# A nanobody against a phage thioredoxin

The binder covered two neighbouring features of its target, a thioredoxin from an unclassified Caudoviricetes phage: the end of a helix where it turns into a loop, and a strand rich in valine. This surface offered both greasy side chains and backbone groups available for hydrogen bonding.

Target sequence: MMKLNDKNFHRALKSQRLVVMFSAAWAGPCNLVRPTYDEASEGLKDKAVFAEFDVDDNPSIPETYGVRALPTFILFEGGVPVTVKAGAIPAEAIKEMVDPPAPTKGKKAKR

Starting nanobody: QVQLQESGGGLVQPGGSLRLSCAASGTGATLDFMGWYRQAPGKERELVASIMPLGNTFYAESVEGRFTISRDNVKNTLYLQMNSLKPEDTAMYYCRDLLRGSWGQGTQVTVSS

Modelled complex:
């Protein structure tokens, strides 16, 4: 699990796909989800780089992305935020961020 | 349930401009975390631009400097201003609620001489 702060955040954004959990040590829901997030990151390391950003380290970066609730998970692709999830979400939701299920019928829904 | 309706697509010549609109409706509809995606024939859907709650905007490298995402919270409408259009911008364009995962139906943009 990569630990992010204001000094390395922008370098981490150079990853093709990056998931960041914005968290704080004082936030109970972050502590509840962290084992699930850690386990998901190991199982999905071929899909994305997984990282954690402690909002107490730097308030400006979380504010840039509109992070208000903790935890908040953001998937970045090419440095651009593309998916947001908030709260102590289950492992399935973390997996779906980086490996969404196939469309239920869109196999060849059109050309 | 949040519903998204795109409009404003069409056929334009290279170098032309279009402005896409996405009207959001339904209970709990907000424009806090929004994006525009596109899908060209035979390609996967890709992010074009996104906008965050405080108004910060982000763009794919291929469109930066040419496209501008914006929103009108009074009309509950998301916009994509597309300038200096190129044939490679030809695609179906979709708006998306990045928090809820909702998609619009899409609007076709075709750039051809």
């Amino acid at each position: 699990m990569m630990k992010l702060n204001d000094k390395n955040f922008h370098r981490a954004l150079k990853s093709q796909r990056l998931v960041v959990m914005f968290s704080a040590a004082w936030a109970g829901p972050c502590n509840l989800v962290r084992p699930t997030y850690d386990e998901a990151s190991e199982g999905l390391k071929d899909k994305a780089v997984f990282a954690e950003f402690d909002v107490d380290d730097n308030p400006s970066i979380p504010e840039t992305y509109g992070v208000r609730a903790l935890p908040t998970f953001i998937l970045f692709e090419g440095g651009v935020p593309v998916t947001v999830k908030a709260g102590a979400i289950p492992a399935e939701a973390i997996k779906e961020m980086v490996d969404p299920p196939a469309p239920t019928k869109g196999k060849k829904a059109k050309r | 349930q949040v519903q998204l309706q795109e409009s404003g697509g069409g056929l334009v010549q290279p170098g032309g401009s279009l402005r896409l609109s996405c009207a959001a409706s339904g209970t709990g509809a907000t424009l806090d975390f929004m994006g525009w995606y596109r899908q060209a024939p035979g390609k996967e859907r890709e992010l074009v631009a996104s906008i965050m709650p405080l108004g910060n905007t982000f763009y794919a490298e291929s469109v930066e400097g040419r496209f501008t995402i914006s929103r009108d919270n009074v009309k509950n409408t998301l916009y994509l201003q597309m300038n200096s259009l190129k044939p490679e911008d030809t695609a179906m364009y979709y708006c998306r609620d990045l928090l809820r995962g909702s998609w619009g139906q899409g609007t076709q943009v075709t750039v051809s001489s």

Residues are numbered sequentially along each chain, without an antibody numbering scheme. All structures and outcomes described here were computed, not measured.

At the start, the nanobody's CDR2 lay over the target's Glu63 to Gly66 and reached Val80 and Pro81, while CDR1, CDR3 and the framework met the strand at Val80 to Val84. Each trial mutated the best nanobody so far, called the template, and was compared with it.

## CDR2 at the end of the helix

Trial 1 changed leucine 54 to asparagine and tyrosine 59 to tryptophan, both in CDR2. The variant seemed, by prediction, to bind more strongly, and became the template. Leu54 had rested against the target's Glu63, whereas Asn54 hydrogen-bonded to the backbone of Thr64, plausibly a better match for a polar helix end. Position 59 only grazed target Val80 before and after. The pose shifted, spreading the binder's Phe33 along target Pro81 to Thr83 and breaking Leu98's backbone bond to target Val84.

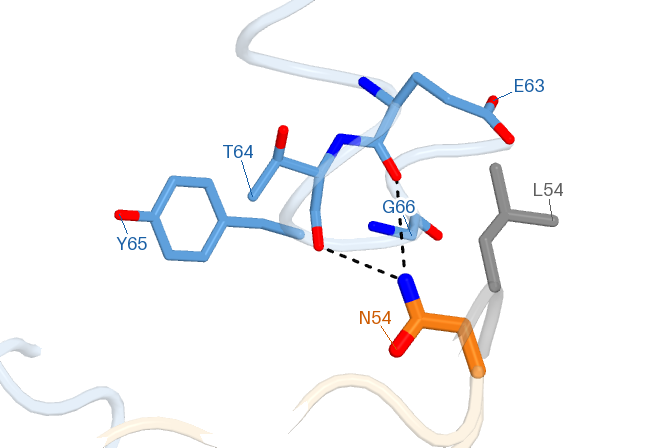
Leucine 54 to asparagine beside target Glu63 to Gly66, with the old side chain gray, the new one orange and the target blue. In every panel, a dashed line is a polar contact in that particular model; a bond that most other predictions lack is treated as absent in the text.

Trial 2 changed asparagine 54 to glycine and tryptophan 59 back to tyrosine. This left a much weaker predicted binder, with no reliable placement on the target. Glycine has no amide to offer the target's Thr64 backbone, which may have mattered, although the reversal at 59 could also have contributed.

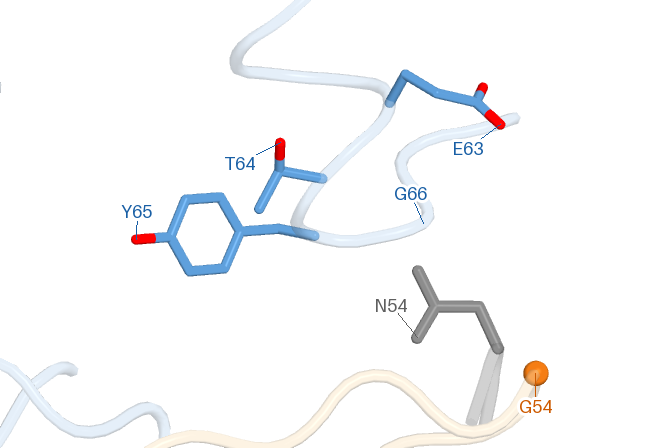
Asparagine 54 to glycine, laid onto the template's pose near target Glu63 to Gly66.

## The face of the valine-rich strand

Trial 3 changed phenylalanine 33 to isoleucine in CDR1 and serine 50 to lysine in CDR2. Relative to the template, the predicted interaction was far weaker, and no trustworthy pose emerged. Phe33 had covered target Pro81 to Val84, and Ser50 had hydrogen-bonded to the Pro81 backbone. A long, charged lysine probably fitted poorly where a small hydroxyl had served.

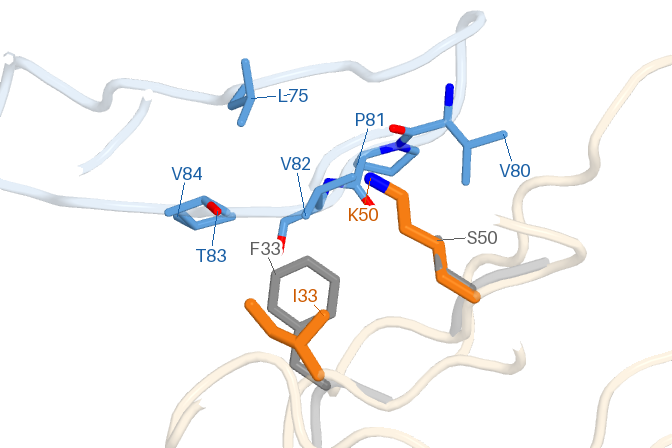
Phenylalanine 33 to isoleucine and serine 50 to lysine, laid onto the template's pose along target Val80 to Val84.

Trial 4 changed phenylalanine 33 to arginine and, in CDR3, leucine 98 to alanine. Once these were introduced, the modelled interaction weakened sharply and the docking became uncertain. Both original residues had touched the target's Val82. Bringing a charge to this greasy patch while trimming a hydrophobic neighbour may have been too costly.

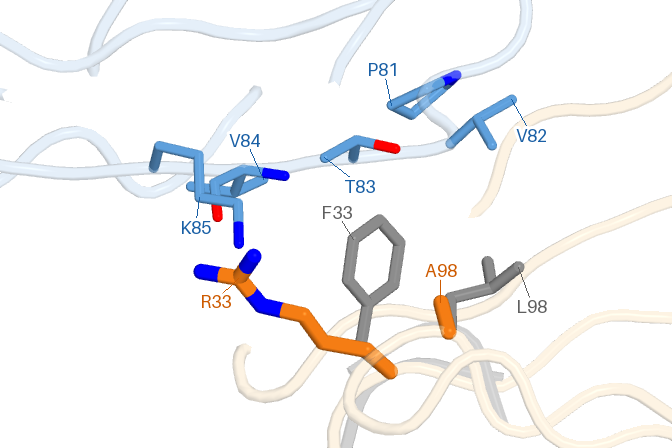
Phenylalanine 33 to arginine and leucine 98 to alanine, laid onto the template's pose along target Pro81 to Lys85.

Trial 5 changed phenylalanine 33 to methionine and serine 50 to leucine. The pair was predicted to be highly detrimental to binding, and gave no dependable complex. Both new side chains were hydrophobic, so greasiness alone apparently did not satisfy the strand. Leucine could not replace Ser50's hydrogen bond to target Pro81.

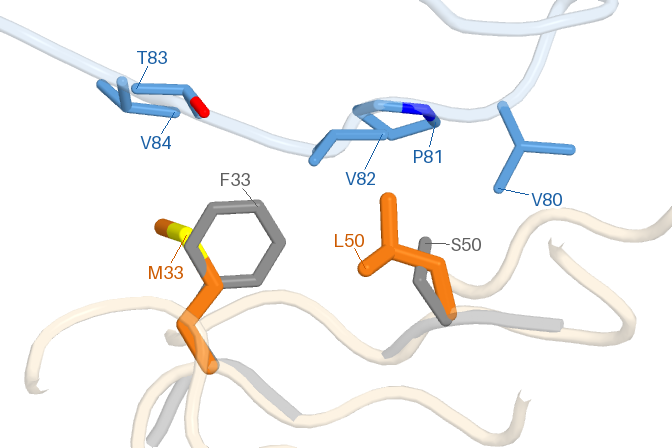
Phenylalanine 33 to methionine and serine 50 to leucine, laid onto the template's pose along target Val80 to Val84.

## The loop after the helix and the strand backbone

Trial 6 changed proline 53 to serine in CDR2 and leucine 98 to tyrosine. The variant appeared in the model to bind more strongly, and both mutations were carried forward. Pro53 had lacked a steady contact, but Ser53 hydrogen-bonded to the target's Gly66 backbone and to Arg68. Where Leu98 had touched only target Val82, Tyr98 lay along Val82 to Val84 and formed hydrogen bonds with Val82 and Lys85. Either set of polar links could have helped. The pose also moved, bringing framework Arg45 against target Pro103.

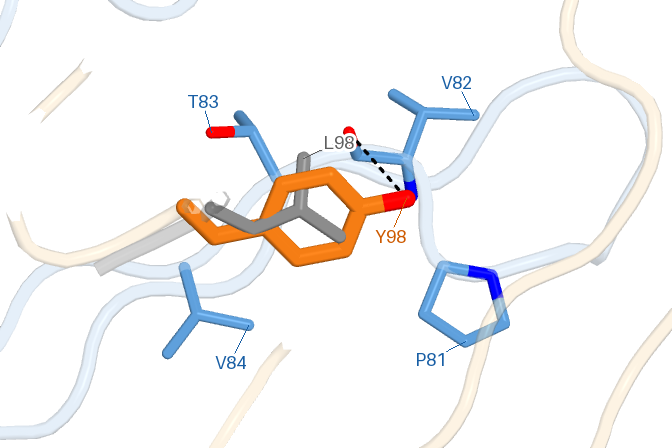
Leucine 98 to tyrosine beside target Pro81 to Val84, with the old binder laid onto the new pose.

Trial 7 changed serine 53 to alanine and tyrosine 98 back to leucine. That left a weaker binder by prediction. Ala53 kept its backbone bond to target Arg68 but, lacking a hydroxyl, lost the other bonds to Gly66 and Arg68. Leu98 regained backbone pairing with target Val84 while giving up tyrosine's broader coverage, an exchange that apparently did not compensate.

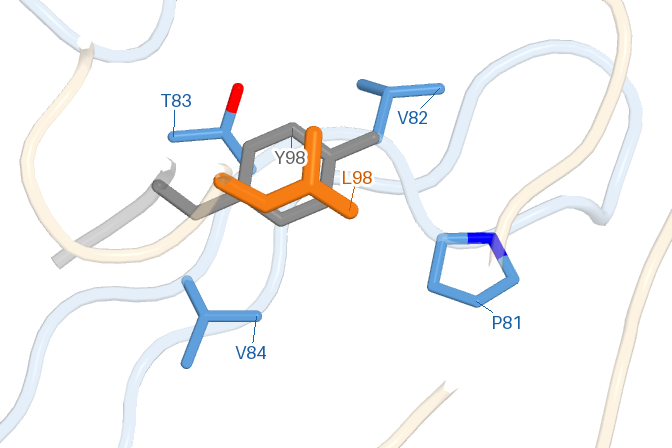
Tyrosine 98 to leucine beside target Pro81 to Val84.

Trial 8 changed serine 50 to threonine and phenylalanine 58 to leucine, both in CDR2. Compared with the template, the computed interaction was much weaker, without a credible pose. Phe58 had bridged the target's Tyr65 and Pro81, rings that suit a flat aromatic partner. Leucine may have bridged them poorly, or threonine's extra methyl may have crowded the bond to the Pro81 backbone.

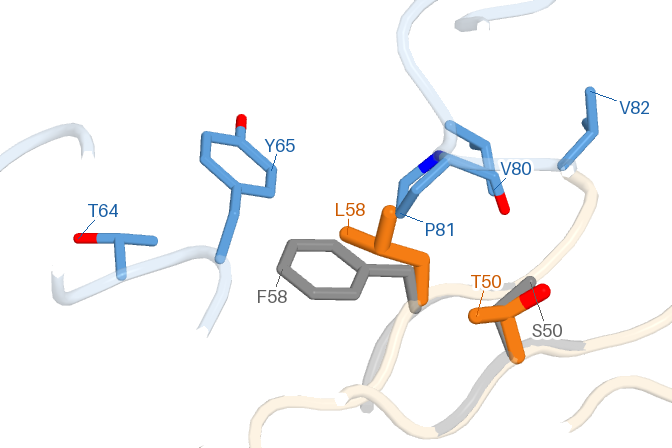
Phenylalanine 58 to leucine and serine 50 to threonine, laid onto the template's pose near target Tyr65 and Pro81.

Trial 9 changed phenylalanine 33 to tyrosine and, in CDR3, leucine 99 to glutamine. With these in place, the predicted interaction strengthened, and the variant became the template. Tyr33 kept its hold on target Val84 and turned a simple contact with Gly66 into a hydrogen bond to its backbone. Leu99 had leaned on target Val84 and Lys85, while Gln99 lay against Lys85 and Ala86 and hydrogen-bonded to both. Each mutation added polar bonding, so neither could take sole credit.

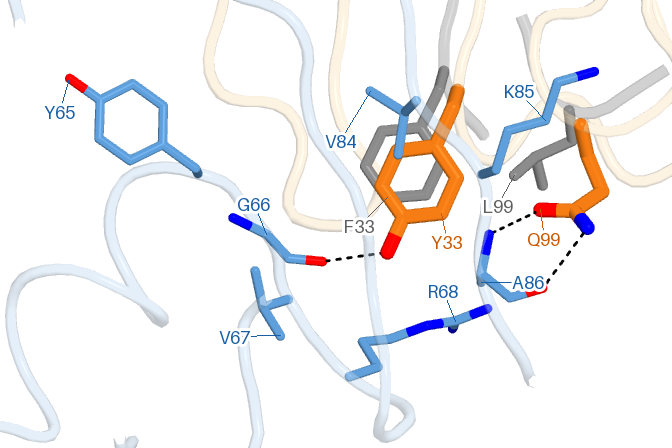
Phenylalanine 33 to tyrosine and leucine 99 to glutamine among target Gly66, Val84, Lys85 and Ala86.

Trial 10 changed tyrosine 33 to leucine and tyrosine 98 to glycine. Together they were likely detrimental to binding, according to the prediction. Leu33 lost the bond to target Gly66 and settled on Pro81 to Val84. Gly98 gave up the ring's packing and paired its backbone with target Val84. In the shifted pose, the binder's Arg96 bonded to target Val82 and Thr83, but framework Tyr37 and Arg45 lost their links to Val82 and Pro103, which may have outweighed that gain.

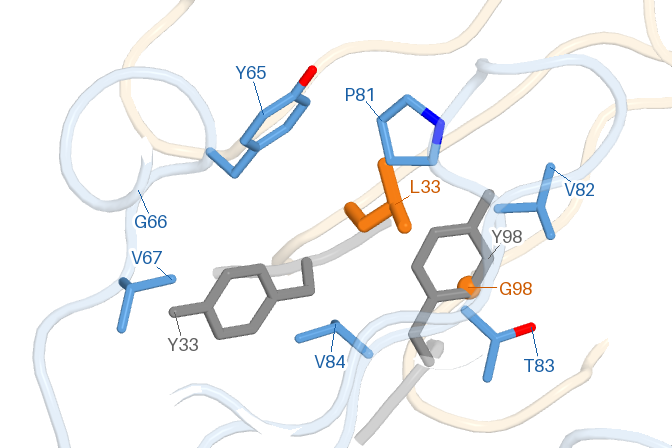
Tyrosine 33 to leucine and tyrosine 98 to glycine near target Gly66 and Pro81 to Val84.

Trial 11 changed tyrosine 33 to proline and serine 50 to aspartate. The variant seemed to bind far less strongly in the computation, which could not place it reliably. Proline could not supply tyrosine's bond to target Gly66 and may have distorted CDR1. Aspartate, normally unable to donate a side-chain hydrogen bond, probably suited the carbonyl of target Pro81 badly.

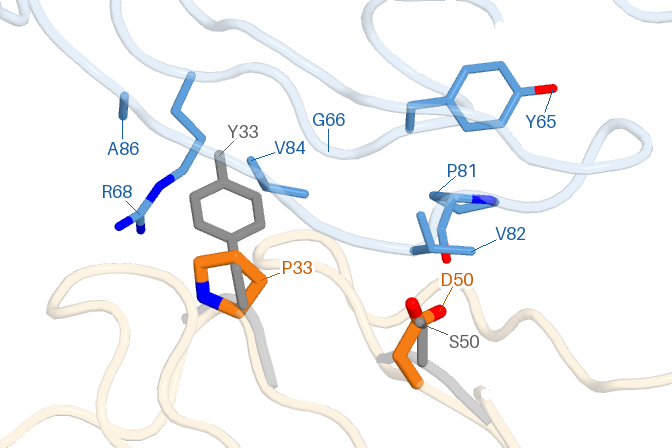
Tyrosine 33 to proline and serine 50 to aspartate, laid onto the template's pose near target Gly66, Pro81 and Val84.

Trial 12 changed serine 53 to histidine and tyrosine 98 to glutamine. These made a much weaker predicted binder. His53 bonded to target Arg68 in place of Gly66. Gln98 bonded to the backbone at target Pro81, Val82 and Val84 but covered less of the strand than tyrosine had. The binder's Arg45, Met52 and Gln99 also lost packing. New hydrogen bonds did not guarantee improvement, and the contacts did not fully explain so large a drop.

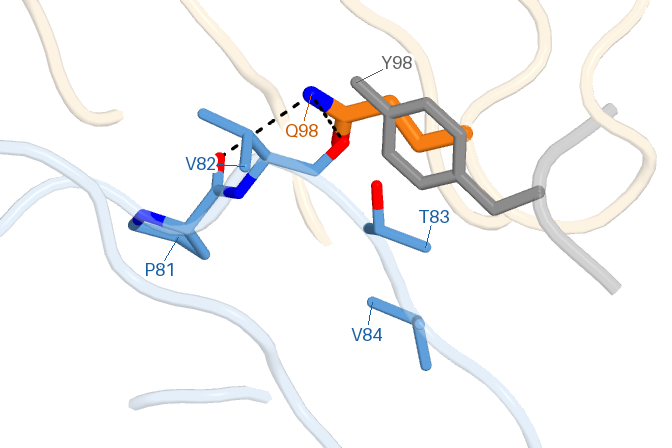
Tyrosine 98 to glutamine beside target Pro81 to Val84.

Trial 13 changed tyrosine 33 to asparagine and tyrosine 98 to glycine. Relative to the template, the predicted interaction was stronger, and both were kept. Asn33 touched target Val84 but no longer bonded to Gly66, and Gly98 paired with the Val84 backbone. Framework Tyr37 traded its bond to the target's Val82 backbone for one to Glu77, and lay against both residues. Removing the rings may have let the framework seat better. This variant differed from trial 10 only at 33, so alongside Gly98 the predictions preferred asparagine to leucine.

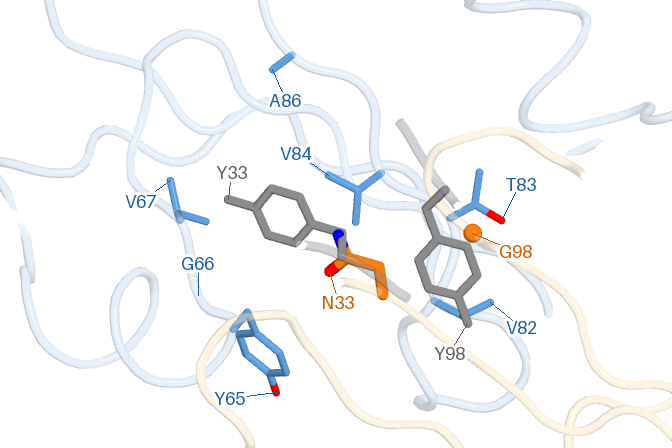
Tyrosine 98 to glycine and tyrosine 33 to asparagine near target Gly66 and Val82 to Val84.

## Close fits at the helix end and along the strand

Trial 14 changed asparagine 54 to leucine and glycine 98 to leucine. Once both starting residues were restored, the modelled interaction weakened greatly and no convincing pose remained. Asn54 had by then bonded to the backbone of target Glu63 and Thr64, which a leucine side chain cannot do. Leu98, tolerated in earlier designs, may also have fitted this arrangement less well.

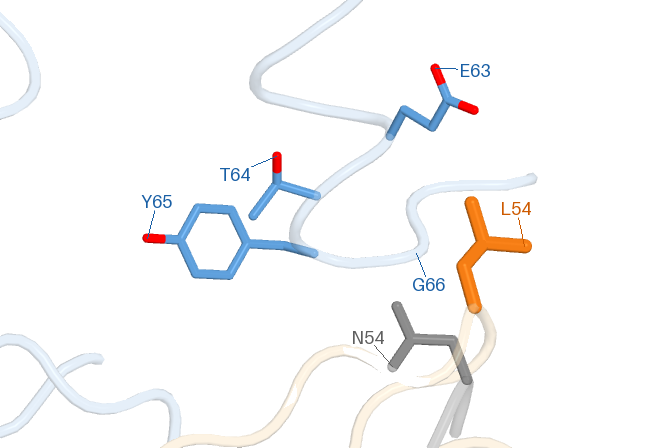
Asparagine 54 to leucine near target Glu63 to Gly66.

Trial 15 changed glycine 35 to tyrosine in CDR1 and serine 53 to isoleucine. The combination was expected to be very harmful to binding, and its position on the target was unresolved. Gly35 had only brushed target Val82, and Ser53 likewise Gly66. Such light contact need not mean spare room, and either bulky replacement could have held the surfaces apart.

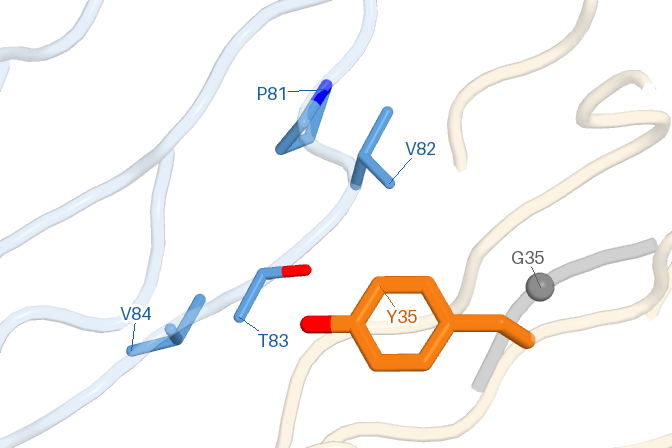
Glycine 35 to tyrosine near target Pro81 to Val84.

Trial 16 changed glycine 35 to leucine and glycine 98 to threonine. The prediction suggested that this variant bound far less strongly. Both new side chains pressed against target Val82, but position 98 lost its backbone pairing with Val84. Framework Tyr37 lost contact with target Val82, and Leu47 with Glu77. The added bulk seemed to displace more useful contacts than it made.

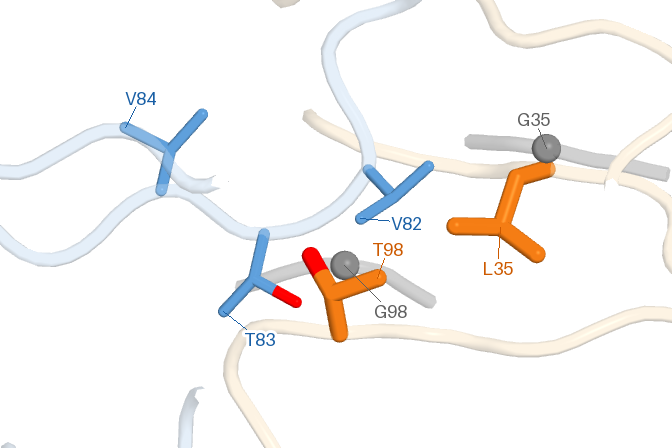
Glycine 98 to threonine and glycine 35 to leucine beside target Val82 to Val84.

Trial 17 changed asparagine 33 to tyrosine and tryptophan 59 to tyrosine. This left the binder much weaker in the model. Tyr33 recovered its bond to target Gly66, but the pose shifted and framework Tyr37 lost its hold on Glu77 and Val82. Tyrosine at 33 had been part of an earlier gain, so its value may have depended on its neighbours. Position 59 still only skimmed target Val80, and its contacts could not explain any share it had in the loss.

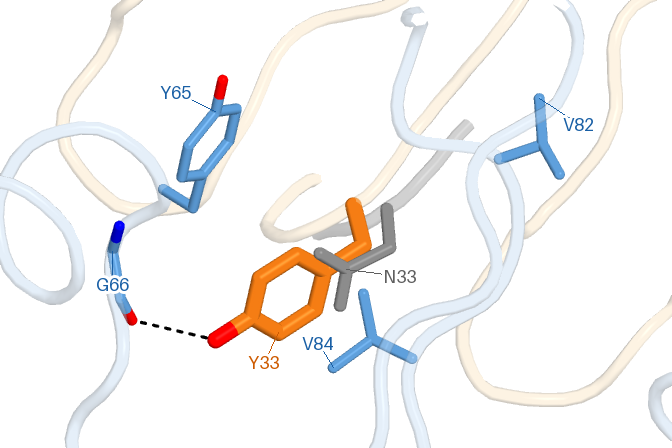
Asparagine 33 to tyrosine among target Tyr65, Gly66, Val82 and Val84.

Trial 18 changed asparagine 56 to glycine in CDR2 and glutamine 99 to lysine. Against the template, the predicted interaction was far weaker, with no well-defined complex. Glycine removed the amide that had bonded to the target's Thr64 backbone. Gln99 had only lightly met target Val84 and Lys85, but a lysine there might have been repelled by Lys85.

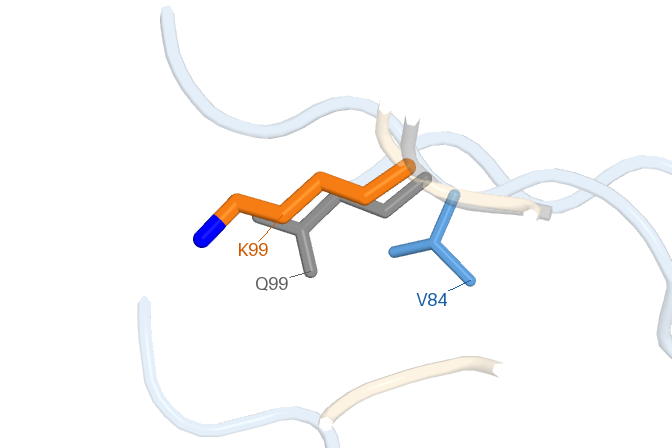
Glutamine 99 to lysine near target Val84.

Trial 19 changed methionine 52 to aspartate and phenylalanine 58 to arginine, both in CDR2. After these substitutions, the computed interaction weakened drastically and the binder could not be placed with confidence. Met52 had rested on target Pro81, and Phe58 on Thr64, Tyr65 and Pro81. Charged groups would probably pay heavily to shed water against this largely nonpolar patch.

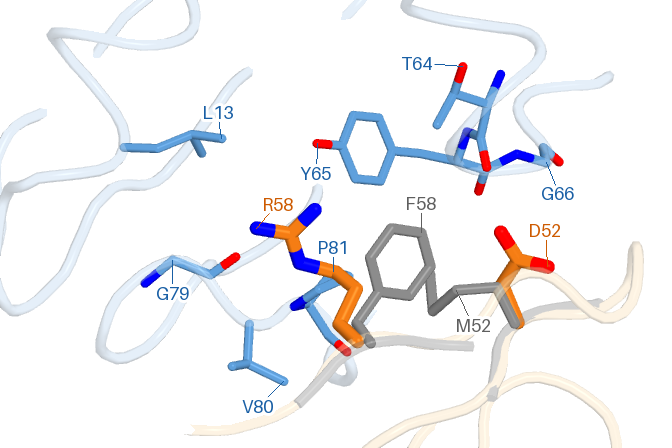
Phenylalanine 58 to arginine and methionine 52 to aspartate, laid onto the template's pose near target Thr64, Tyr65 and Pro81.

## The whole interface

The best design was that of trial 13, carrying Asn33, Ser53, Asn54, Trp59, Gly98 and Gln99. It was predicted to bind far better than the starting nanobody, with a confidently modelled interface.

Final nanobody: QVQLQESGGGLVQPGGSLRLSCAASGTGATLDNMGWYRQAPGKERELVASIMSNGNTFWAESVEGRFTISRDNVKNTLYLQMNSLKPEDTAMYYCRDGQRGSWGQGTQVTVSS

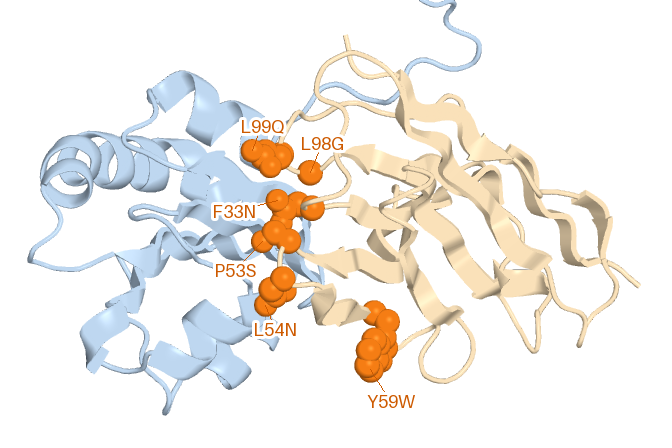
The final complex, with the target pale blue, the binder pale orange and the side chains that differ from the start as orange spheres.

The predictions favored small polar side chains facing the target's backbone: binder Asn54 and Asn56 at the helix end around Glu63 and Thr64, and Ser50 at Pro81. They also favored hydrophobic cover, with binder Met52 on target Pro81 and Phe58 spanning Tyr65 and Pro81.

Along the strand, the favored arrangement was compact. Binder Gly98 paired with the target's Val84 backbone, Asn33 touched that valine, and Gly35 stayed small, while framework Tyr37 and Leu47 met target Glu77 and Val82. Binder Arg45, Tyr94, Arg96, Trp103 and Gln105 extended the interface onto the target's tail between Pro100 and Lys107, though none was mutated.

Designs fared badly when they replaced Ser50, enlarged Gly35, stripped the amide from Asn54 or Asn56, brought charge to the patch around target Pro81 and Val82, or reverted Trp59. Because mutations came in pairs, these are patterns and not isolated effects. Binder positions 33 and 98 appeared best chosen together, and the predictions argued against gaining a local contact there at the expense of the framework's fit.